The site on this target, a gluconate 2-dehydrogenase subunit 3 family protein from Chloroflexota, posed a problem of mixed chemistry. Aliphatic and aromatic side chains lay among glutamates and an arginine, so a binder had to cover nonpolar surface without stranding charged groups. All structures and outcomes here were computed, and no binding was measured.

Target: MPTIDRQLTDVDRVVLTRVMDLIIPPAGDFPGAGGLGLAERLERASMRYGRLRSGLLTVLDAMSLDIASRIEGGFAALDEERQIAAVASVESDLPIQFSEFVELVYETYYTNSRVYEHIGWAGRPPQPEGFDLKPWDPTILEKIRTREPFWRGVR

Starting minibinder: MEEKSFDELAEEFLEKLRKKAKEKGVELPEDIEEFYKKVAEEIKKEKMLSPKNALYGLYRFVLRLIN

The predicted pose of the binder on its target:
Amino acid sequence: MPTIDRQLTDVDRVVLTRVMDLIIPPAGDFPGAGGLGLAERLERASMRYGRLRSGLLTVLDAMSLDIASRIEGGFAALDEERQIAAVASVESDLPIQFSEFVELVYETYYTNSRVYEHIGWAGRPPQPEGFDLKPWDPTILEKIRTREPFWRGVR
Amino acid sequence: MEEKSFDELAEEFLEKLRKKAKEKGVELPEDIEEFYKKVAEEIKKEKMLSPKNALYGLYRFVLRLIN
């Protein structure tokens, strides 16, 4: 079933932040992916590719249907073991969409300068648009989406 | 043998990245390979919820880095 594009609710962001911490947890004094406050950046990154956006929304919709969460008054009210079980159930039921969501989490986390400084990464900072011989201009997709097709010539 | 270990899957994905780079007429840049290996080690040593899915997510992201 295609997921209809929508804005994340406040509840979605609470769930997203906590799930990001379950996927990439804190290490010592360094925060996890959720604790770094990256949920909003992840939401924005999802807009870059329709499959990633669909994966994110599908996972969040499935999380909202978790039985233990609904009984206990929300995902955040569950203990960690039950939170992990809820996420594992979504992974089992929706493996493709879960993989797309995890891809977003890793992109968002490992394009963050605090993260690659923390892990001691000295190479080229990873770019969301890629490493190739010609620099990717992130505005190209926006220009294409907003321009009239110039190759048609009807106007 | 039906289920690959994390290390076997990590090596398999690295080979796929190298193959994809060669298909594009380039060598996989050394710093991209080092980045992949570094993050795969972080996934392995962390108590990640789904380490093999995390590894696949990393692979998909790095694949986009080499276009």

Initially, the binder's helix 2 lay against the target's Y106, Y110, I119 and W121. The following loop reached a hydrophobic patch around target I23, I84 and V87, while helix 3 faced target E91, E103 and E107. Each candidate was compared with the parent, the best design up to that point.

## Candidate 1

S50->H/Y56->I/R60->Y was predicted to impair binding, and the starting design remained the parent. In the binder, loop residue S50 had hydrogen-bonded to target E91, while Y56 and R60 of helix 3 had rested on target S99 and E103. The mutant could not be placed reliably, so its contacts offered no explanation.

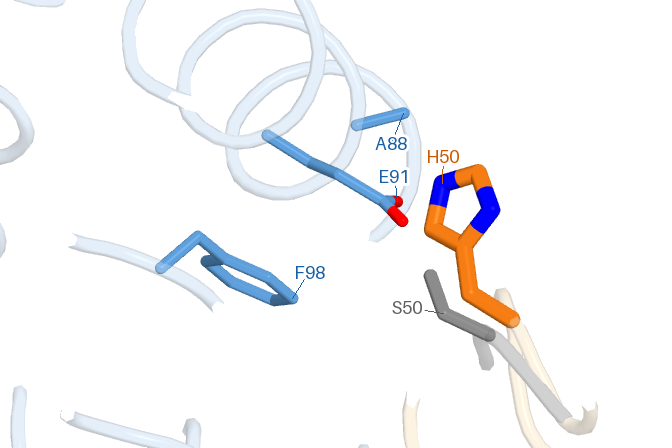
S50->H near target A88, E91 and F98, overlaid on the parent's pose, with the old side chain gray, the new one orange and target residues blue. These views use one predicted model apiece and draw its polar contacts as dashes; only those that persist from model to model count as bonds in the text.

## Candidate 2

F35->M/E46->M/M48->L was predicted to be neutral and was not kept. On helix 2, methionine at 35 held target W121 but gave up Y110 and P126. In the loop, M46 reached target I24, and L48 kept I23 while exchanging I24 for P25. The binder shifted and its K38 lost packing against target I119. Gains in the loop may have offset losses along the helix.

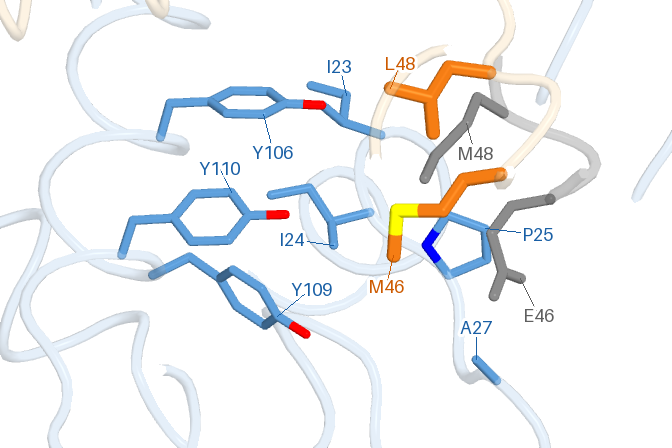
M48->L and E46->M with target I23, I24, P25 and A27.

## Candidate 3

With D31->G/M48->F/G57->S, predicted affinity rose sharply, and this became the parent. The binder moved, and F48 in its loop spread over target L22, I23, I84 and V87, where methionine had touched I23 and I24. On helix 3, glycine had only grazed the target, but S57 hydrogen-bonded to both the side chain and backbone of target S99 and packed against V102, E103 and Y106. Binder L58 also reached Y106.

Glycine at 31 gave up a salt bridge to target R124, evidently an affordable loss. A ring on a hydrophobic patch and a satisfied hydroxyl were both plausible sources of the gain.

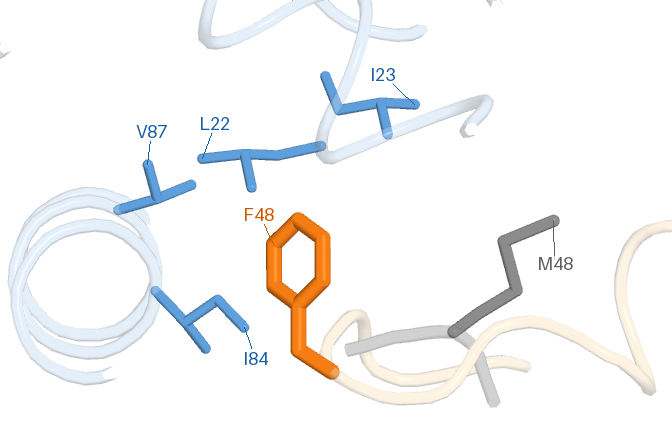
M48->F with target L22, I23, I84 and V87, the old binder overlaid on the new pose.

## Candidate 4

I43->M/F48->L scored below the parent and was dropped. M43 on helix 2 still met target Y106, and L48 touched the same four-sided patch of target L22, I23, I84 and V87 as phenylalanine had. With the partners unchanged, the cause was unclear. Leucine may have filled the patch less completely, or flexible methionine may have cost more to order than isoleucine.

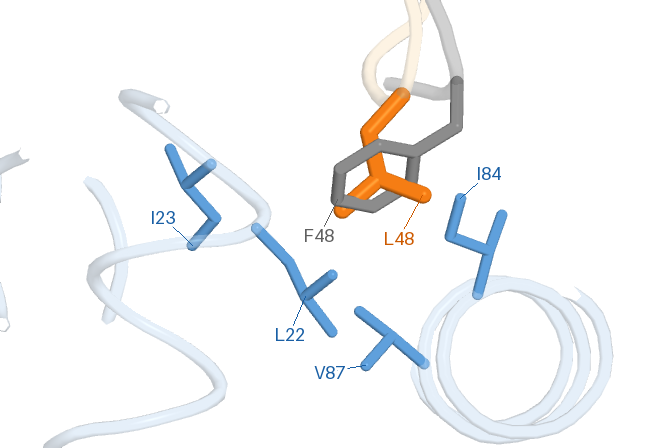
F48->L against target L22, I23, I84 and V87.

## Candidate 5

N53->F was predicted to destabilize the complex severely, so the asparagine stayed. From helix 3 it had hydrogen-bonded to target E91. The ring instead found target S99, V102, L141 and F150, and in the altered pose binder F48 left target L22, I84 and V87. The new hydrophobic contacts apparently could not repay a lost hydrogen bond and a displaced loop.

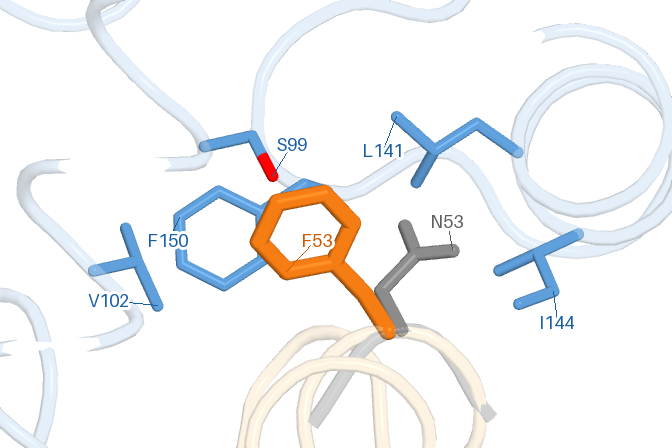
N53->F among target S99, V102, L141 and F150, the old binder overlaid on the new pose.

## Candidate 6

Predicted affinity fell steeply with S57->A, which was discarded. Alanine still touched target V102 and E103, but the hydrogen bonds to S99 vanished, and neither it nor binder L58 packed on target Y106. Since only a hydroxyl had been removed, that group probably helped seat helix 3, and serine likely contributed to the gain in candidate 3.

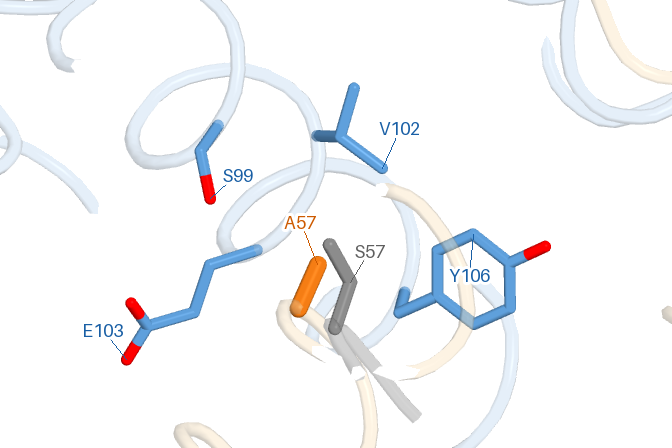
S57->A beside target S99, V102, E103 and Y106.

## Candidate 7

R60->L/R64->M/I66->K, all on helix 3, scored far below the parent and went no further. Removing the arginines relieved their proximity to target R51 but sacrificed the salt bridges from R64 to target E103 and E107. L60 and M64 kept packing on target E103 and Y49, respectively, and K66 newly reached F131. Binder N53 and S57 also lost hydrogen bonds to target E91 and S99. The missing polar interactions seemed to outweigh any relief of repulsion.

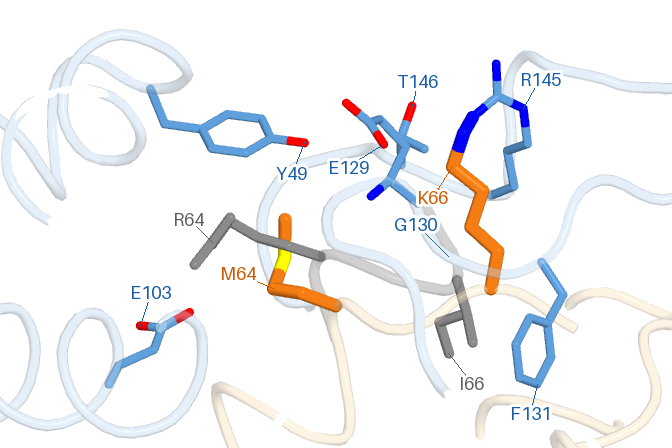
R64->M and I66->K near target Y49, E103 and F131.

## Candidate 8

V26->Y left predicted affinity essentially unchanged, and valine was retained. Neither side chain at this binder loop position made a lasting contact with the target. The pose adjusted, bringing binder E42 onto target Y110 and taking binder L58 off target Y106, to no evident net effect.

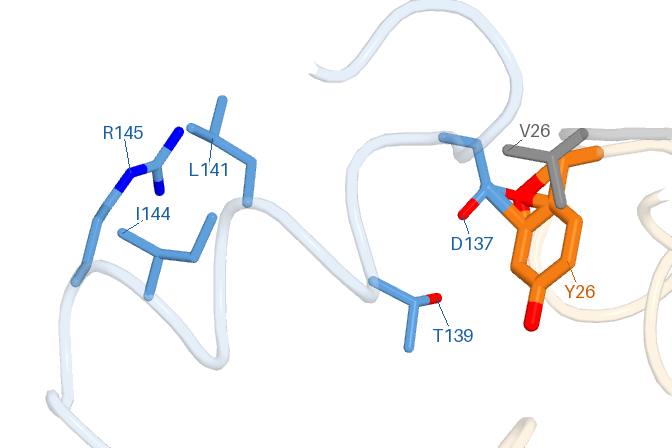
V26->Y with target D137, T139, L141, I144 and R145.

## Candidate 9

F35->D/E42->V/S50->T was predicted to be strongly deleterious and was set aside. No dependable pose emerged. In the parent, binder E42 and S50 had made little or no contact, whereas F35 lay on target Y110 and W121. A carboxylate facing those rings was the likeliest culprit, though it was not tested alone.

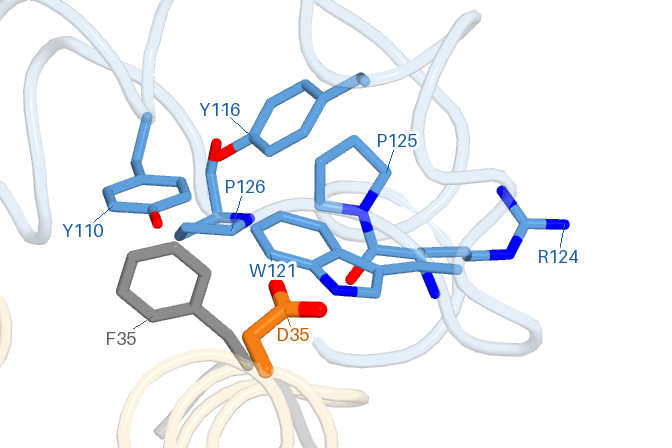
F35->D near target Y110, W121 and P126, overlaid on the parent's pose.

## Candidate 10

E42->M/R60->Y was predicted to impair binding greatly, leaving the parent in place. M42 gave helix 2 new packing on target Y109, V115 and I119. On helix 3, however, Y60 met target I140 rather than E103, and the shifted binder lost the hydrogen bond from its N53 to target E91. Disturbing the acidic face may have cost more than the methionine supplied.

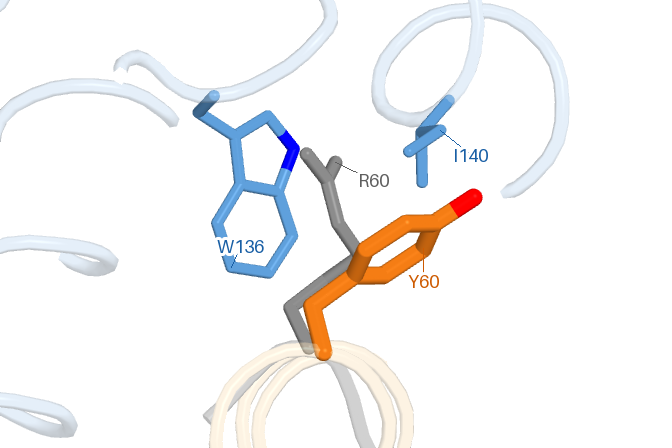
R60->Y near target W136 and I140, the old binder overlaid on the new pose.

## Candidate 11

E46->F was predicted to stabilize the complex and was carried forward. The glutamate in the binder's loop had only brushed target I23, while phenylalanine packed on I24 and P25. Helix 2 also settled in, with binder E34 reaching target W121 and binder E42 reaching target Y110 and I119, although binder L49 and S57 each gave up some packing. An uncharged, hydrophobic side chain presumably suited this nonpolar edge better.

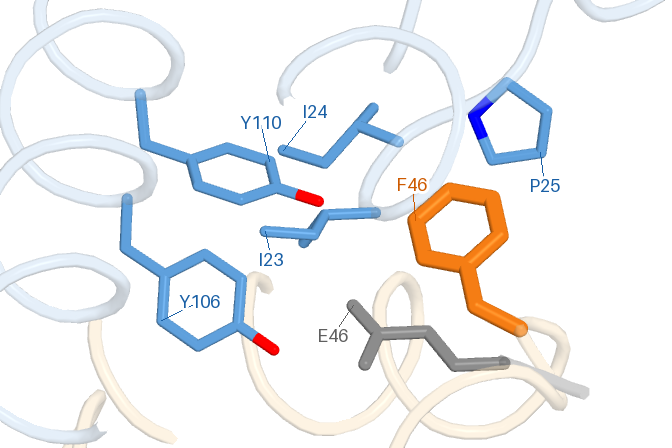
E46->F with target I23, I24 and P25.

## Candidate 12

F46->M scored about level with the new parent, which kept its phenylalanine. Methionine only skimmed target I23 and Y106. As the binder shifted, helix 2 lost packing on target I119, W121 and P126, while binder S50 and N53 gained hydrogen bonds to target E91 and the P95 backbone. The ring therefore seemed dispensable, and part of the previous gain may have come simply from removing glutamate.

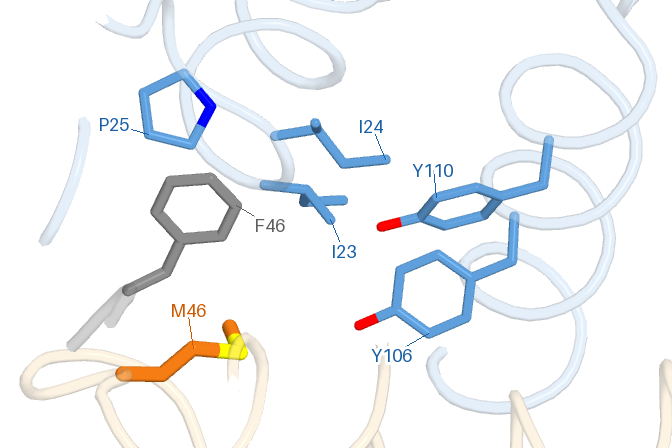
F46->M with target I23, I24, P25 and Y106.

## Candidate 13

R64->G was predicted to be highly deleterious and was rejected. The arginine had packed on target Y49 and formed salt bridges with E103 and E107, and glycine offered no stable contact in return. Binder F35 and I43 also slipped off target Y110. Lost charge pairing was a likely cause, although glycine could also have loosened the end of helix 3.

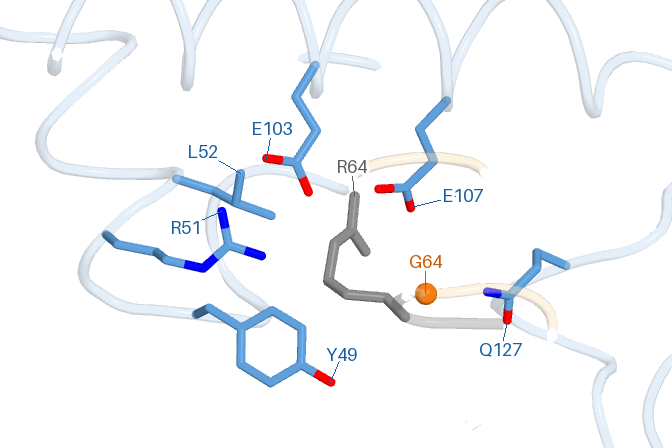
R64->G among target Y49, R51, E103 and E107.

## Candidate 14

R64->Y also scored far below the parent and was not adopted. Tyrosine packed on the target's R48, Y49 and E107 and hydrogen-bonded to that arginine, with the pose preserved. Bulk and a hydrogen bond thus did not replace the salt bridges, which strengthened the case for positive charge at binder position 64.

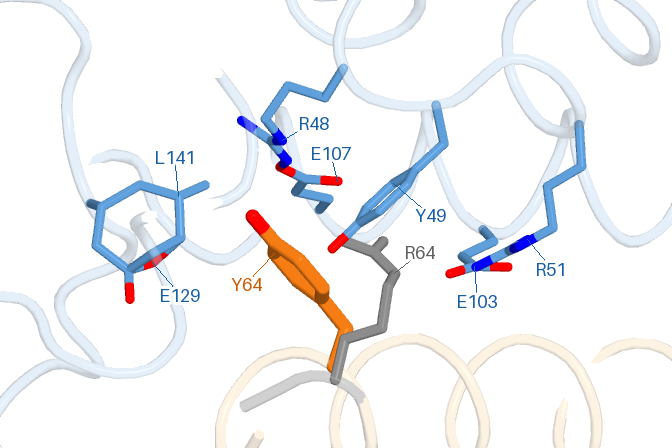
R64->Y with target R48, Y49, E103 and E107.

## Candidate 15

E34->R/E42->H, both on helix 2, was predicted to improve binding and became the parent. R34 lay on target W121, as the glutamate had. H42 kept target Y110 and I119, added Y109 and hydrogen-bonded to Y110. Binder I32 gained target F131, while binder F48 lost target I23. Histidine's polar ring plausibly suited the tyrosines, and arginine can interact favorably with tryptophan, but the two contributions could not be separated.

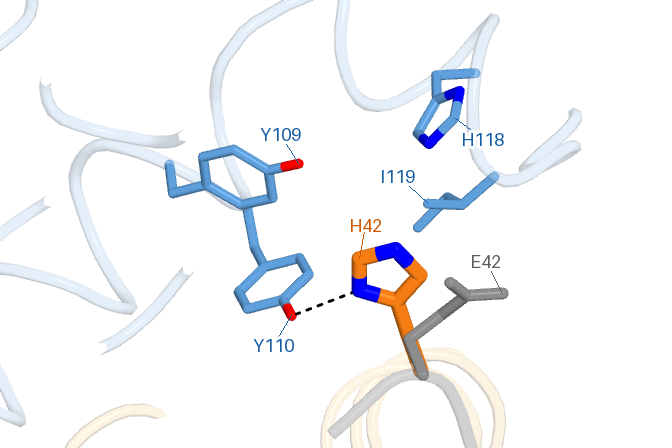
E42->H with target Y109, Y110, H118 and I119.

## Candidate 16

A54->T/R60->V/L65->S was predicted to destabilize the complex markedly and was abandoned. Along helix 3, T54 gained packing on target Y106, and V60 still touched E103 but had no charge to offer it. S65 scarcely reached target P126, where leucine had covered both P126 and P128. Uncovering the prolines may have hurt, as might placing two beta-branched residues in a helix.

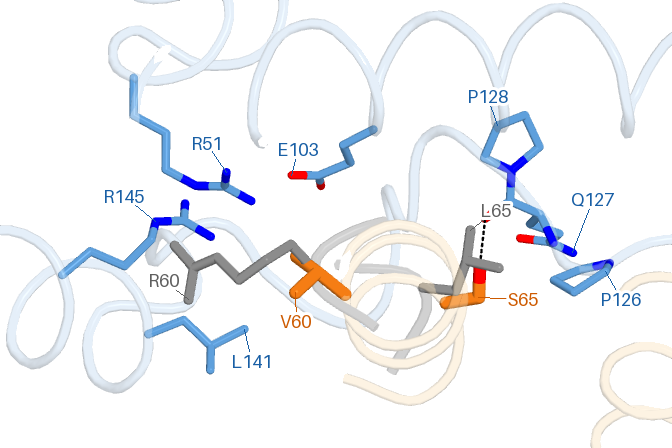
L65->S and R60->V with target R51, E103, P126 and P128.

## Candidate 17

K38->S/A54->I lowered predicted affinity substantially, and the parent stood. On helix 2, K38 had hydrogen-bonded to the backbone of target I119 and packed along I119 and W121, none of which serine maintained. I54 on helix 3 pressed against target F98, V102 and Y106, and binder I32, R34 and F35 all lost contacts as the pose changed. The missing lysine could have released helix 2, or the bulkier isoleucine could have levered it away.

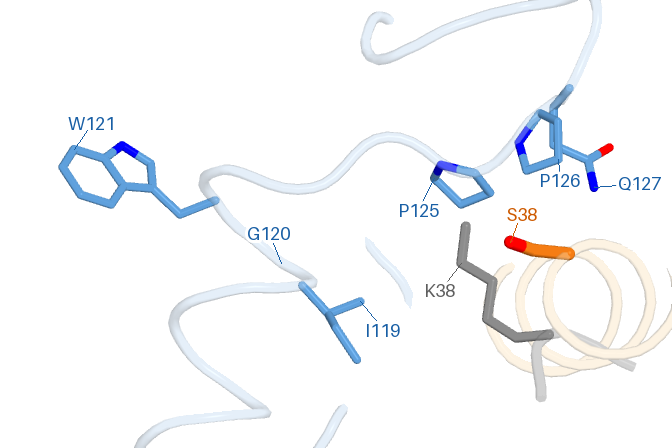
K38->S near target I119, G120 and W121.

## The final design

Candidate 15 was the best overall. It carried D31->G/E34->R/E42->H/E46->F/M48->F/G57->S, had a confidently modelled interface and was predicted to bind far better than the starting design.

Final sequence: MEEKSFDELAEEFLEKLRKKAKEKGVELPEGIERFYKKVAEHIKKFKFLSPKNALYSLYRFVLRLIN

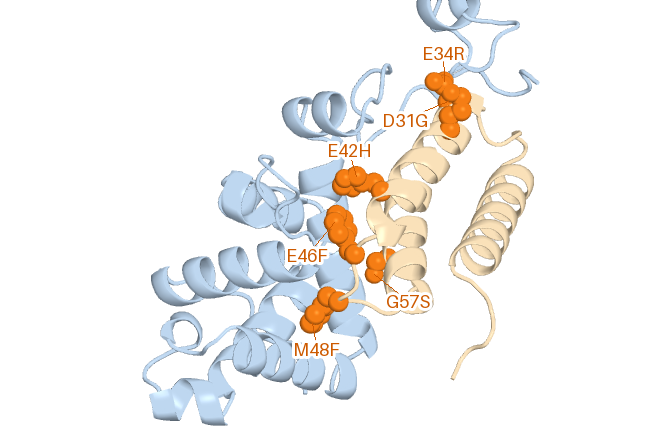
The final complex, with the target pale blue, the binder pale orange and side chains that differ from the start as orange spheres.

## What the target wanted

The predictions favored precise polar partners on the binder's helix 3: asparagine at 53 for target E91, serine at 57 for target S99, and arginine at 64 for target E103 and E107. Single mutations supported each. Binder F61 and L65 supplied hydrophobic cover alongside. Every candidate that replaced binder R60 scored lower despite the nearby target R51, though all carried other mutations.

In the binder's loop, the models preferred phenylalanine at 48 against target I84 and V87, and a hydrophobic residue at 46, where phenylalanine and methionine performed alike. On helix 2 they favored F35, K38 and H42, perhaps helped by R34, against target Y110, I119 and W121, although the evidence for these and for F48 came from combined mutations.

The changes to avoid were acidic side chains facing the nonpolar patches, probably extra bulk at binder position 54, and above all trading helix 3's hydrogen bonds and salt bridges for hydrophobic contact.